A binder to this site on a Clostridioides difficile sensor histidine kinase faces a mixed surface of strands, loops and short stretches of helix. Acidic and basic side chains lie among glycines and a few hydrophobic residues, so any polar group that gives up its water needs a suitable partner in return.

Target: IIRNNCYLLKDNVTMEEVNDCVKSIESNVDRASNIITNLLNFARISDDNLEHINIKNFIENIVKLQYKMLQLKNVEIKIDSEHNLICYINGESLKHVFINLISNSIDAIHQDGKIIIYCYEKNHCLFIDFKDNGEGIKEDVLKDIFNPFYTTKPIGEGTGLGLYITYNEIKKNNGDISVESKLGVGTCFHIKIPLNKEVTI

Starting antibody Fv: VH: QVQLVESGGGVVQPGRSLRLSCAASGFTFSDYPMHWVRQTPDRGLEWVAIIAAAGGKGFYADSVKGRFTISRDNYKNTLYLQMNSLRAEDTAVYFCARPGDGPFPTPSFAYWGQGTLVTVSS VL: DIQMTQSPSTLSASVGDRVTITCRASQSIDNDLAWYQQKPGKAPKLLIYKASNLQTGVPSRFSGSGSGTEFTLTISGLQPDDFVTYYCLQDYDEATFGQGTKVEIK

This is the structural model for those sequences.
Amino acid sequence: IIRNNCYLLKDNVTMEEVNDCVKSIESNVDRASNIITNLLNFARISDDNLEHINIKNFIENIVKLQYKMLQLKNVEIKIDSEHNLICYINGESLKHVFINLISNSIDAIHQDGKIIIYCYEKNHCLFIDFKDNGEGIKEDVLKDIFNPFYTTKPIGEGTGLGLYITYNEIKKNNGDISVESKLGVGTCFHIKIPLNKEVTI
Amino acid sequence: QVQLVESGGGVVQPGRSLRLSCAASGFTFSDYPMHWVRQTPDRGLEWVAIIAAAGGKGFYADSVKGRFTISRDNYKNTLYLQMNSLRAEDTAVYFCARPGDGPFPTPSFAYWGQGTLVTVSS
Amino acid sequence: DIQMTQSPSTLSASVGDRVTITCRASQSIDNDLAWYQQKPGKAPKLLIYKASNLQTGVPSRFSGSGSGTEFTLTISGLQPDDFVTYYCLQDYDEATFGQGTKVEIK
Repeated sequence: IIRNNCYLLKDNVTMEEVNDCVKSIESNVDRASNIITNLLNFARISDDNLEHINIKNFIENIVKLQYKMLQLKNVEIKIDSEHNLICYINGESLKHVFINLISNSIDAIHQDGKIIIYCYEKNHCLFIDFKDNGEGIKEDVLKDIFNPFYTTKPIGEGTGLGLYITYNEIKKNNGDISVESKLGVGTCFHIKIPLNKEVTI
Repeated sequence: QVQLVESGGGVVQPGRSLRLSCAASGFTFSDYPMHWVRQTPDRGLEWVAIIAAAGGKGFYADSVKGRFTISRDNYKNTLYLQMNSLRAEDTAVYFCARPGDGPFPTPSFAYWGQGTLVTVSS
Repeated sequence: DIQMTQSPSTLSASVGDRVTITCRASQSIDNDLAWYQQKPGKAPKLLIYKASNLQTGVPSRFSGSGSGTEFTLTISGLQPDDFVTYYCLQDYDEATFGQGTKVEIK
């Protein structure tokens, strides 16, 4: 697609045709970048560095990375977390989880929606409820959404790896993820990650 | 106070079209998905359609899929149901409904309008 | 579709009585059941959601119980305004209603 649009731009074209070709090229570069990023994240098996993370600040920084897409689609994110919630966890895993969930929610919302992220600690576990008010997921599909390459997106728009990576990152950290969703209402992911317990002598 | 007011019902012949409206007030309309539910004496209550808070694609019961279109205008705080290719079995009182508040998932039909009657007869 | 069956279809009782209405789902719906009251010529009114949670503003004489496939609405101490029709609703998947139970004065 990129090469074909570059070929068209070499001919005598109108400014409108130039703009259409530029948009097509940009979209396909973004798609290729996402595929490469997902593959690199999927291959990152040995990245197990634990660190002390302030959860609210950590999520805020990830949201900043997504800021342009959130603004383009007018998507609001609210983070409702305990003040000074500090967890000893794998930051890189958590980063991949939030990036993938935010991206999926933006796609499910299309325009003018909300994402709400609730974070709390209970019984030495980090709990995260990641809620969007997008179009939701059909009940009969919910069991398949964590399978590799599974996607409901049009051919070429999704890799089907984002939720699979999310599932694996959480399982790698001995956590659990579940989903509640209804068509027309939205989706909520429930994440539980046990905090690393030091053996104290 | 949540208030929902339906309008646009009436008597129409089979095969014709009708558009229902639901005026919303007393809450932030754009924060809530909205439903249409209909009621007949012989079939009782039947969910018809839902549309997400921001709008976009609607979802429909099989009995109306392909014939009815749910839409909304969040600037006008109004929900719509476009009913095409009407049949006698579409005769019902039509309600708009809003979900409740609280943790997901909330009850789907916490607040209802008064209903508008649609009669499809030859 | 998940079918909802209410029983009884009609129930006769007196003011002050305790009555129970049963709703059965054709498959498990966890606790995603709601109860509605409908007066003649009016829209349904939400009483109970998620099987047992009382909606704000609903009198405490209404209570709900059950999970899975069997659910009950209990009205303790019937009042004159309670002699109306009640519906259950499964809210687990595409919403479906029971056929209704009319509570009549004896």

Numbering is sequential along each chain; antibody residues are marked VH or VL, and unmarked residues are the target's. All structures, and every verdict on binding, come from computation rather than measurement. Each variant is built on and compared with the template, the best design so far.

The first variant has glutamine in place of VH Ala52, asparagine in place of VH Ala54 and leucine in place of VH Phe109. Predicted affinity increases, and this becomes the template. In CDR-H2, VH Gln52 rests against Glu135 and Gly184, which alanine hardly reached. VH Asn54 keeps the contact with Asp112 and adds hydrogen bonds to the backbone of Ile109, Gln111 and Asp112. VH Lys57 gains a salt bridge to Glu135 as VH Phe59 leaves that residue. VH position 109 makes no lasting contact, so the amides probably explain the gain.

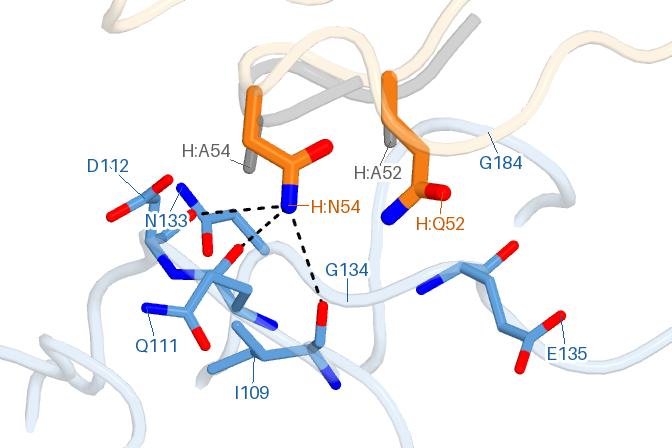
Glutamine at VH 52 and asparagine at VH 54 near Ile109, Asp112 and Glu135, with old side chains gray, new ones orange and target residues blue. Here and below, any dashes link polar atoms that lie close in one sampled model; the text goes by what most predictions agree on, which may be fewer bonds.

With arginine in place of VH Gln52 and proline in place of VH Thr106, the model finds binding more likely, and both mutations enter the template. VH Arg52 retains the contacts with Glu135 and Gly184, extends to Ile109 and Gly134, and hydrogen-bonds to the backbone of Ile109 and Asn133. A guanidinium group is well suited to bridging backbone carbonyls. VH Pro106 stays off the target but may stiffen CDR-H3, where VH Pro105 now meets Lys182.

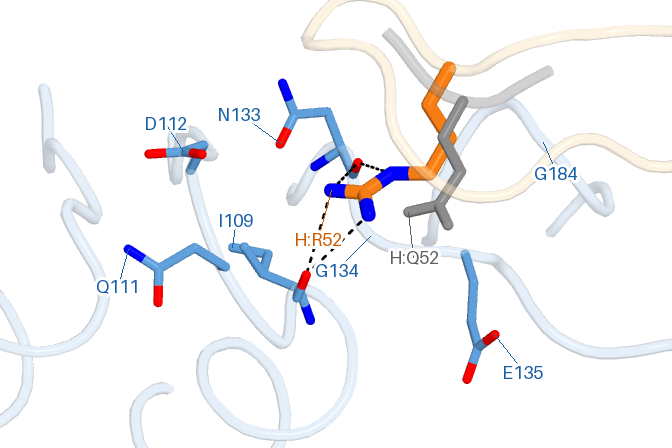
Arginine at VH 52 with Ile109, Asn133, Glu135 and Gly184.

Aspartate in place of VH Arg52, methionine in place of VH Phe104 and tryptophan in place of VL Tyr92 decrease predicted affinity sharply. The template's arginine bonds, the phenylalanine's broad contact with the strands around Gly186 and the tyrosine's hydrogen bond to Glu139 all disappear. The antibody docks differently, with VH Asp52 bonded to Ser103 but close to the like charge of Asp107.

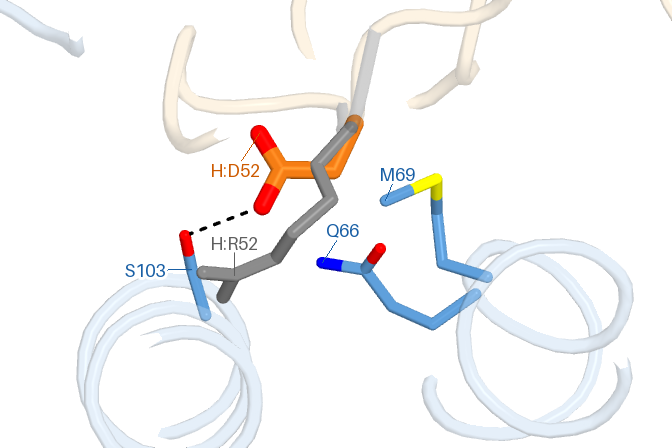
Aspartate at VH 52 with Gln66, Met69 and Ser103, the template overlaid on the variant's pose.

Isoleucine in place of VH Arg52 and methionine in place of VH Pro105 make binding far less likely by the model. Isoleucine still touches Glu135 and Gly184, but its side chain cannot hydrogen-bond. VH Met105 trades Lys182 for Val185, the pose shifts, and VH Phe104 loses Lys131, Ser181 and Val185.

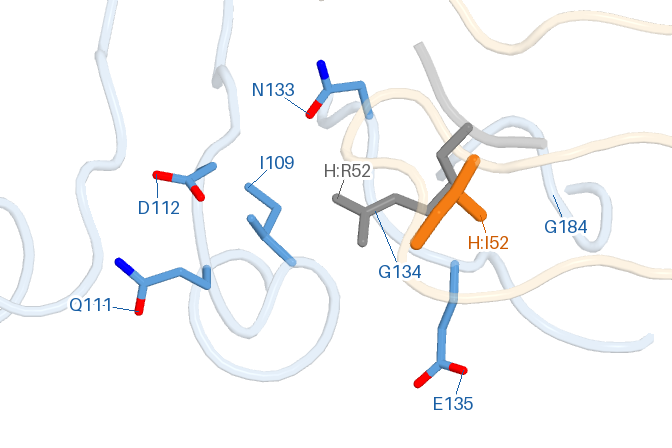
Isoleucine at VH 52 with Ile109, Asn133, Glu135 and Gly184.

The next variant carries glutamate in place of VH Arg52 and tyrosine in place of VH Phe104. Predicted affinity falls steeply, and the model cannot place the antibody reliably. In the template's pose, glutamate would face carbonyls and the acidic Glu135, while the added hydroxyl might crowd the ring's seat on the strands.

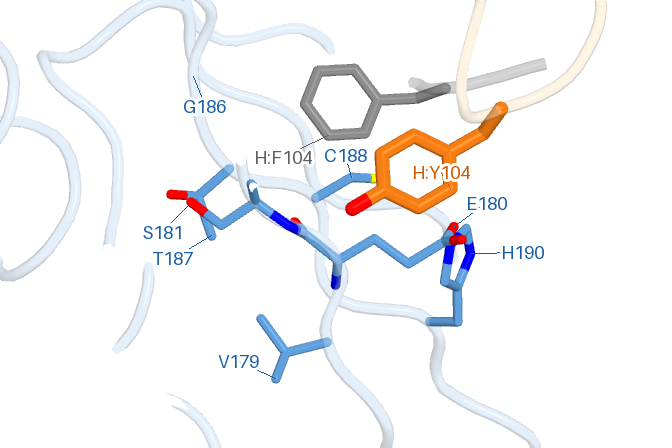
Tyrosine at VH 104 with Glu180, Gly186 and Cys188, laid onto the template's pose.

With lysine in place of VH Arg52 and glycine in place of VL Asp91, predicted affinity decreases. Lysine keeps the positive charge and the bond to Ile109 but misses Asn133. VL Gly91 preserves the backbone hydrogen bond to Lys182 and gives up the salt bridge, which VL Asp32 takes over. Charge alone seems not to reproduce arginine's contacts, though either mutation could account for the decrease.

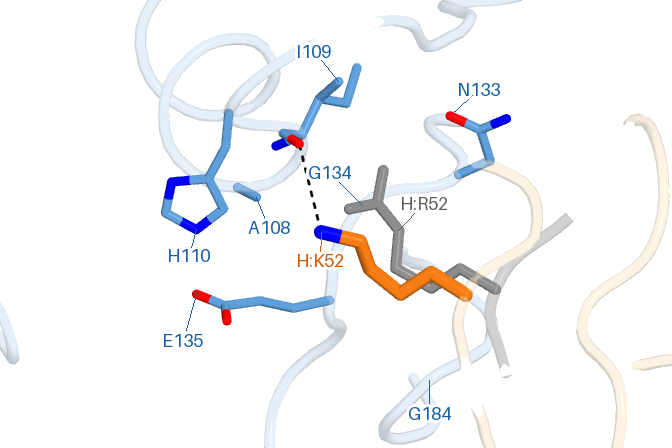
Lysine at VH 52 with Ile109, Asn133 and Glu135.

Aspartate in place of VH Ser30 and phenylalanine in place of VH Leu109, a return to the starting residue, increase predicted affinity. This variant is the new template. Neither position holds a steady contact with the target before or after, so the contacts do not explain the gain.

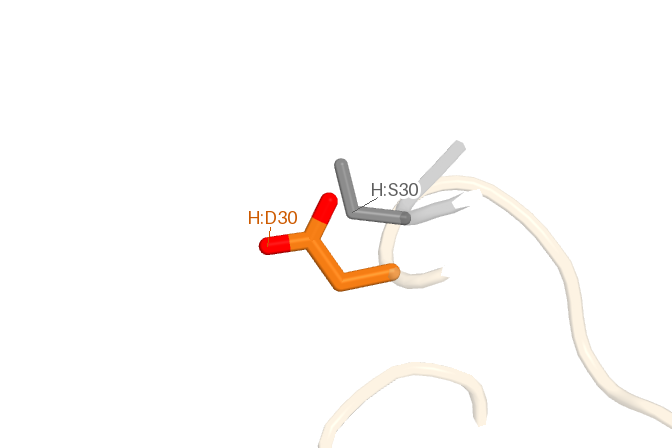
Aspartate at VH 30, with no target residue close enough to draw.

Given arginine in place of VH Pro33 and histidine in place of VH Phe104, the antibody is much less likely to bind, by the model. No dependable pose emerges. Proline lay against Val185 and phenylalanine across the neighbouring strands, and more polar side chains plausibly suit both spots poorly.

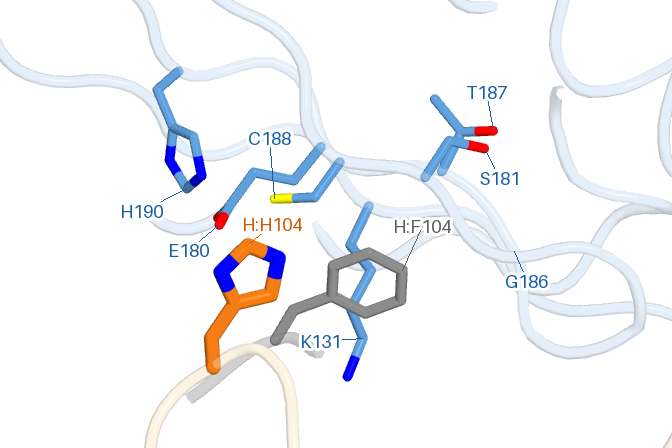
Histidine at VH 104 with Lys131, Glu180 and Cys188, laid onto the template's pose.

Serine in place of VH Ile51 and valine in place of VH Phe104 bring a large decrease in predicted affinity. VH position 51 only grazes Gly184 with either residue. Valine merely brushes Glu180 and His190, where the ring spanned Lys131, Glu180, Ser181 and Val185 through Cys188, suggesting that a small hydrophobic group cannot cover this patch. The salt bridge from VH Lys57 to Glu135 also goes.

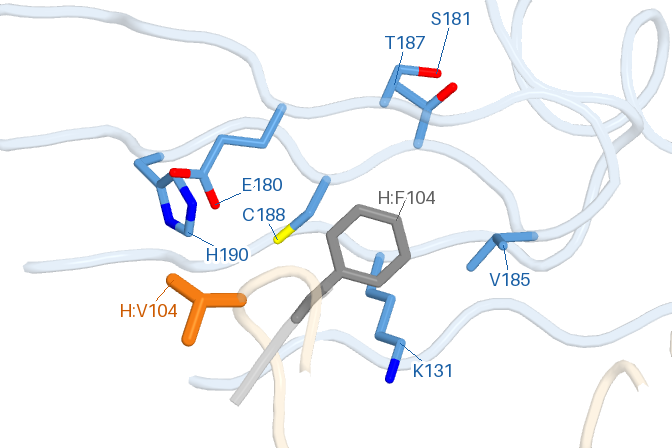
Valine at VH 104 with Lys131, Glu180, Cys188 and His190.

With isoleucine in place of VH Arg52 and leucine in place of VH Lys57, modelled binding weakens greatly. Both positive charges near Glu135 are removed, along with the arginine's backbone bonds and the lysine's salt bridge. The antibody adopts another pose, in which neither new side chain engages the target consistently.

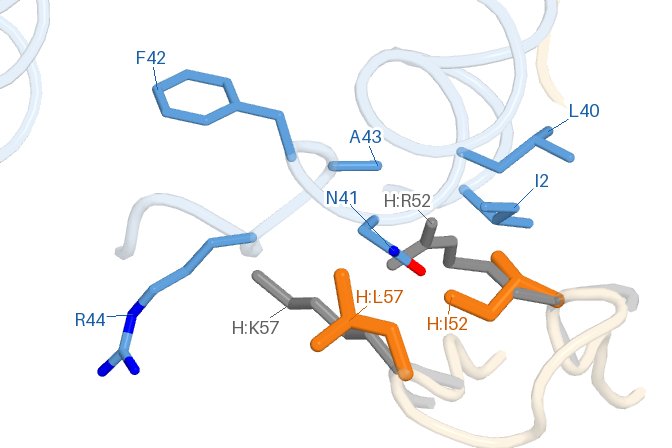
Isoleucine at VH 52 and leucine at VH 57 with Leu40, Phe42 and Arg44, the template overlaid on the variant's pose.

Valine in place of VH Phe59 and threonine in place of VH Pro105 decrease predicted affinity by a wide margin. In this template, VH Phe59 covers Glu135, Leu183 and Gly184; valine reaches only Leu183. Threonine keeps Glu180 but loses Lys182. VH Lys57 releases Glu135 and VH Phe104 leaves Ser181 and Val185, so the smaller footprint appears to loosen neighbouring contacts too.

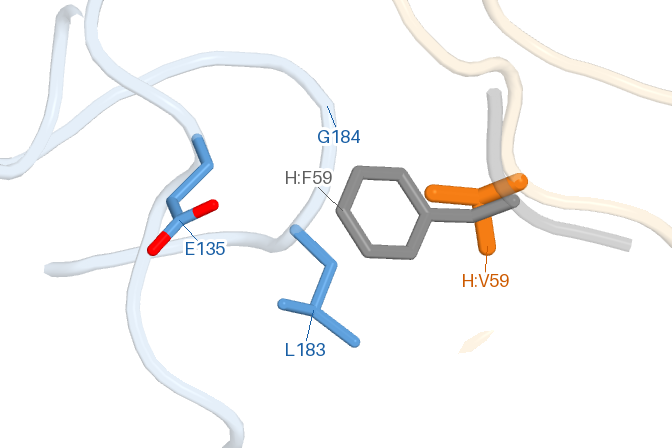
Valine at VH 59 with Glu135, Leu183 and Gly184.

Isoleucine in place of VH Phe59 and asparagine in place of VL Tyr92 make binding less likely by the model. Like valine, isoleucine retains only Leu183. Asparagine loses the tyrosine's hold on Glu139, and the similarly charged VL Asp30 now lies near that glutamate. VH Ser108 gains a hydrogen bond to Lys182, but VH Arg52 loses its bond to Asn133 and VH Lys57 its salt bridge.

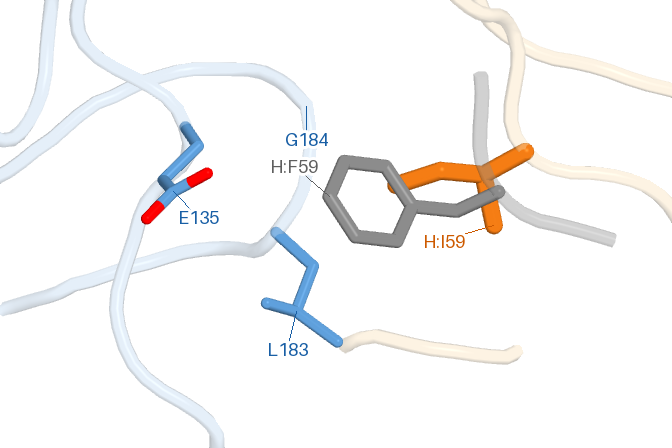
Isoleucine at VH 59 with Glu135, Leu183 and Gly184.

Another variant combines glutamine in place of VH Arg52, glycine in place of VH Asn54 and threonine in place of VL Asn31. Predicted affinity decreases. Glutamine bonds to the backbone of His110 instead of Ile109 and Asn133, and glycine has no amide side chain to hold Gln111 and Asp112. VL position 31 stays clear of the target, so the thinner CDR-H2 network is the likelier cause.

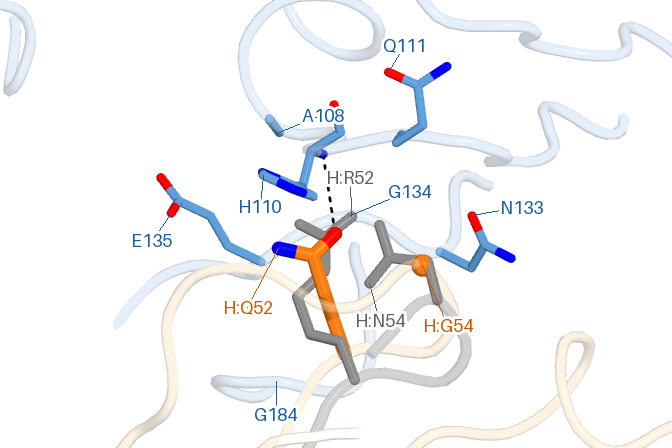
Glutamine at VH 52 and glycine at VH 54 with His110, Gln111 and Glu135.

Glutamate in place of VH Pro33, aspartate in place of VH Ile50 and glycine in place of VH Arg52 leave binding far less likely by the model, which settles on no trustworthy pose. The arginine's bonds are removed, and carboxylates replace the nonpolar groups that met Val185 and Gly184. Burying those charges would probably be costly.

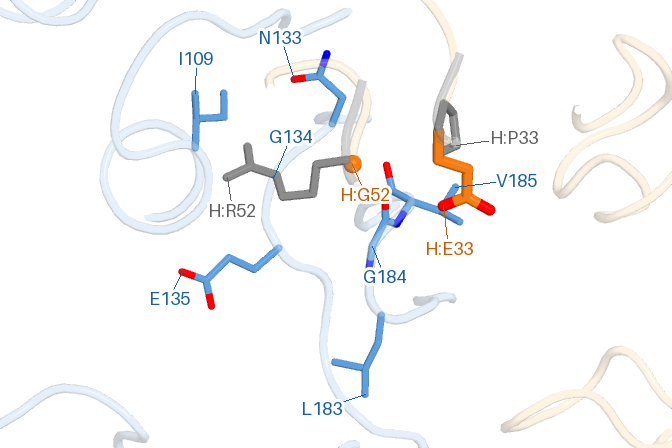
Glycine at VH 52 and glutamate at VH 33 with Glu135, Gly184 and Val185, laid onto the template's pose.

With histidine in place of both VH Arg52 and VH Phe104, and glutamine in place of VL Tyr92, predicted affinity drops sharply. The pose is too uncertain to interpret. Histidine is shorter than arginine and more polar than phenylalanine, so it may serve neither the loop backbone nor the strands, and the tyrosine that met Glu139 is gone as well.

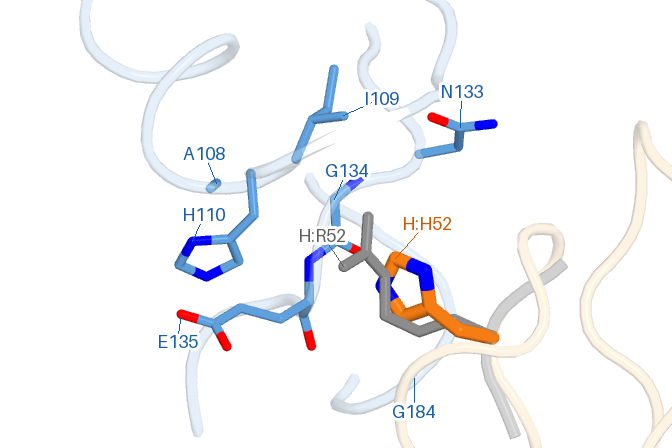
Histidine at VH 52 with Ile109, Asn133 and Glu135.

Glycine in place of VH Pro33, alanine in place of VH Ser108 and glycine in place of VL Asp30 decrease predicted affinity. The contact of VH Pro33 with Val185 vanishes, as does the serine's faint touch on Lys182, although VL Tyr92 gains a backbone hydrogen bond to that lysine. VL position 30 has no steady contact either way. The glycines may also loosen their loops.

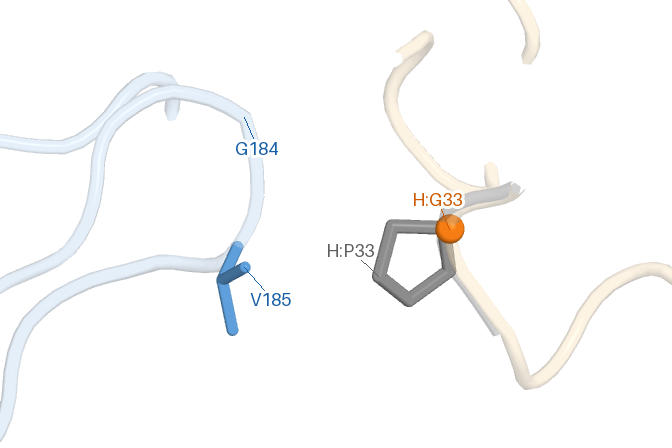
Glycine at VH 33 with Gly184 and Val185.

Histidine in place of both VH Ile51 and VH Arg52 makes binding much less likely by the model, and no reliable pose is found. The isoleucine had little contact with the target, so its replacement may disturb CDR-H2 itself, while the arginine's long reach is again lost.

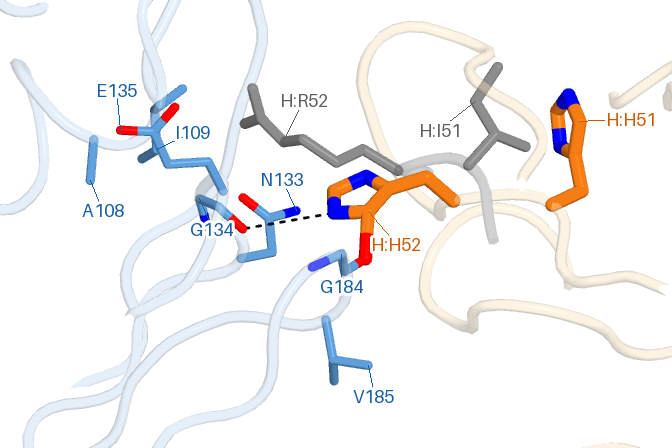
Histidines at VH 51 and VH 52 with Ile109, Asn133 and Gly184.

The best design is the template from the seventh variant, which differs from the start by VH Asp30, Arg52, Asn54 and Pro106. Its predicted affinity is far higher than the starting antibody's, and its interface is modelled with confidence.

Final design: VH: QVQLVESGGGVVQPGRSLRLSCAASGFTFDDYPMHWVRQTPDRGLEWVAIIRANGGKGFYADSVKGRFTISRDNYKNTLYLQMNSLRAEDTAVYFCARPGDGPFPPPSFAYWGQGTLVTVSS VL: DIQMTQSPSTLSASVGDRVTITCRASQSIDNDLAWYQQKPGKAPKLLIYKASNLQTGVPSRFSGSGSGTEFTLTISGLQPDDFVTYYCLQDYDEATFGQGTKVEIK

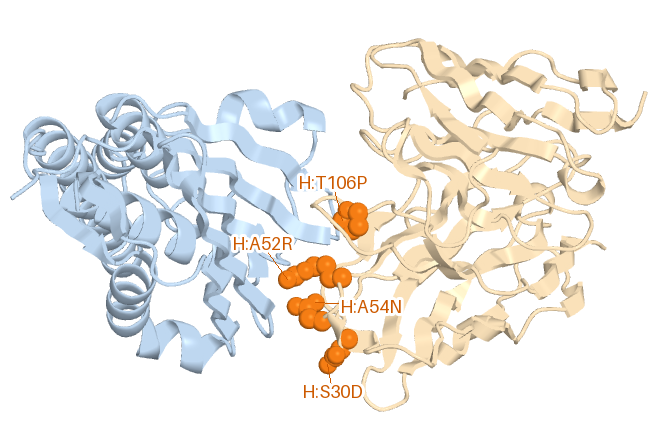
The final complex, with the target pale blue, the antibody pale orange and the side chains that differ from the start as orange spheres.

The predictions favor hydrogen-bond donors for the target's loop backbone: arginine at VH 52 for Ile109 and Asn133, and asparagine at VH 54 for Gln111 and Asp112. They favor broad nonpolar rings at VH 104, over the strands around Gly186, and at VH 59, over Leu183 and Gly184, supported by VH Pro33, Ile50 and Pro105. Complementary partners complete the interface, with VH Lys57 at Glu135, VH Asp31 at Lys114, VL Asp91 at Lys182 and VL Tyr92 at Glu139. Because mutations always come in groups, these individual preferences are inferred. The changes to avoid, by the model, are shorter, acidic or purely hydrophobic residues at VH 52, smaller or more polar replacements for the phenylalanines at VH 59 and 104, and charges against Gly184 and Val185 from VH 33 or 50.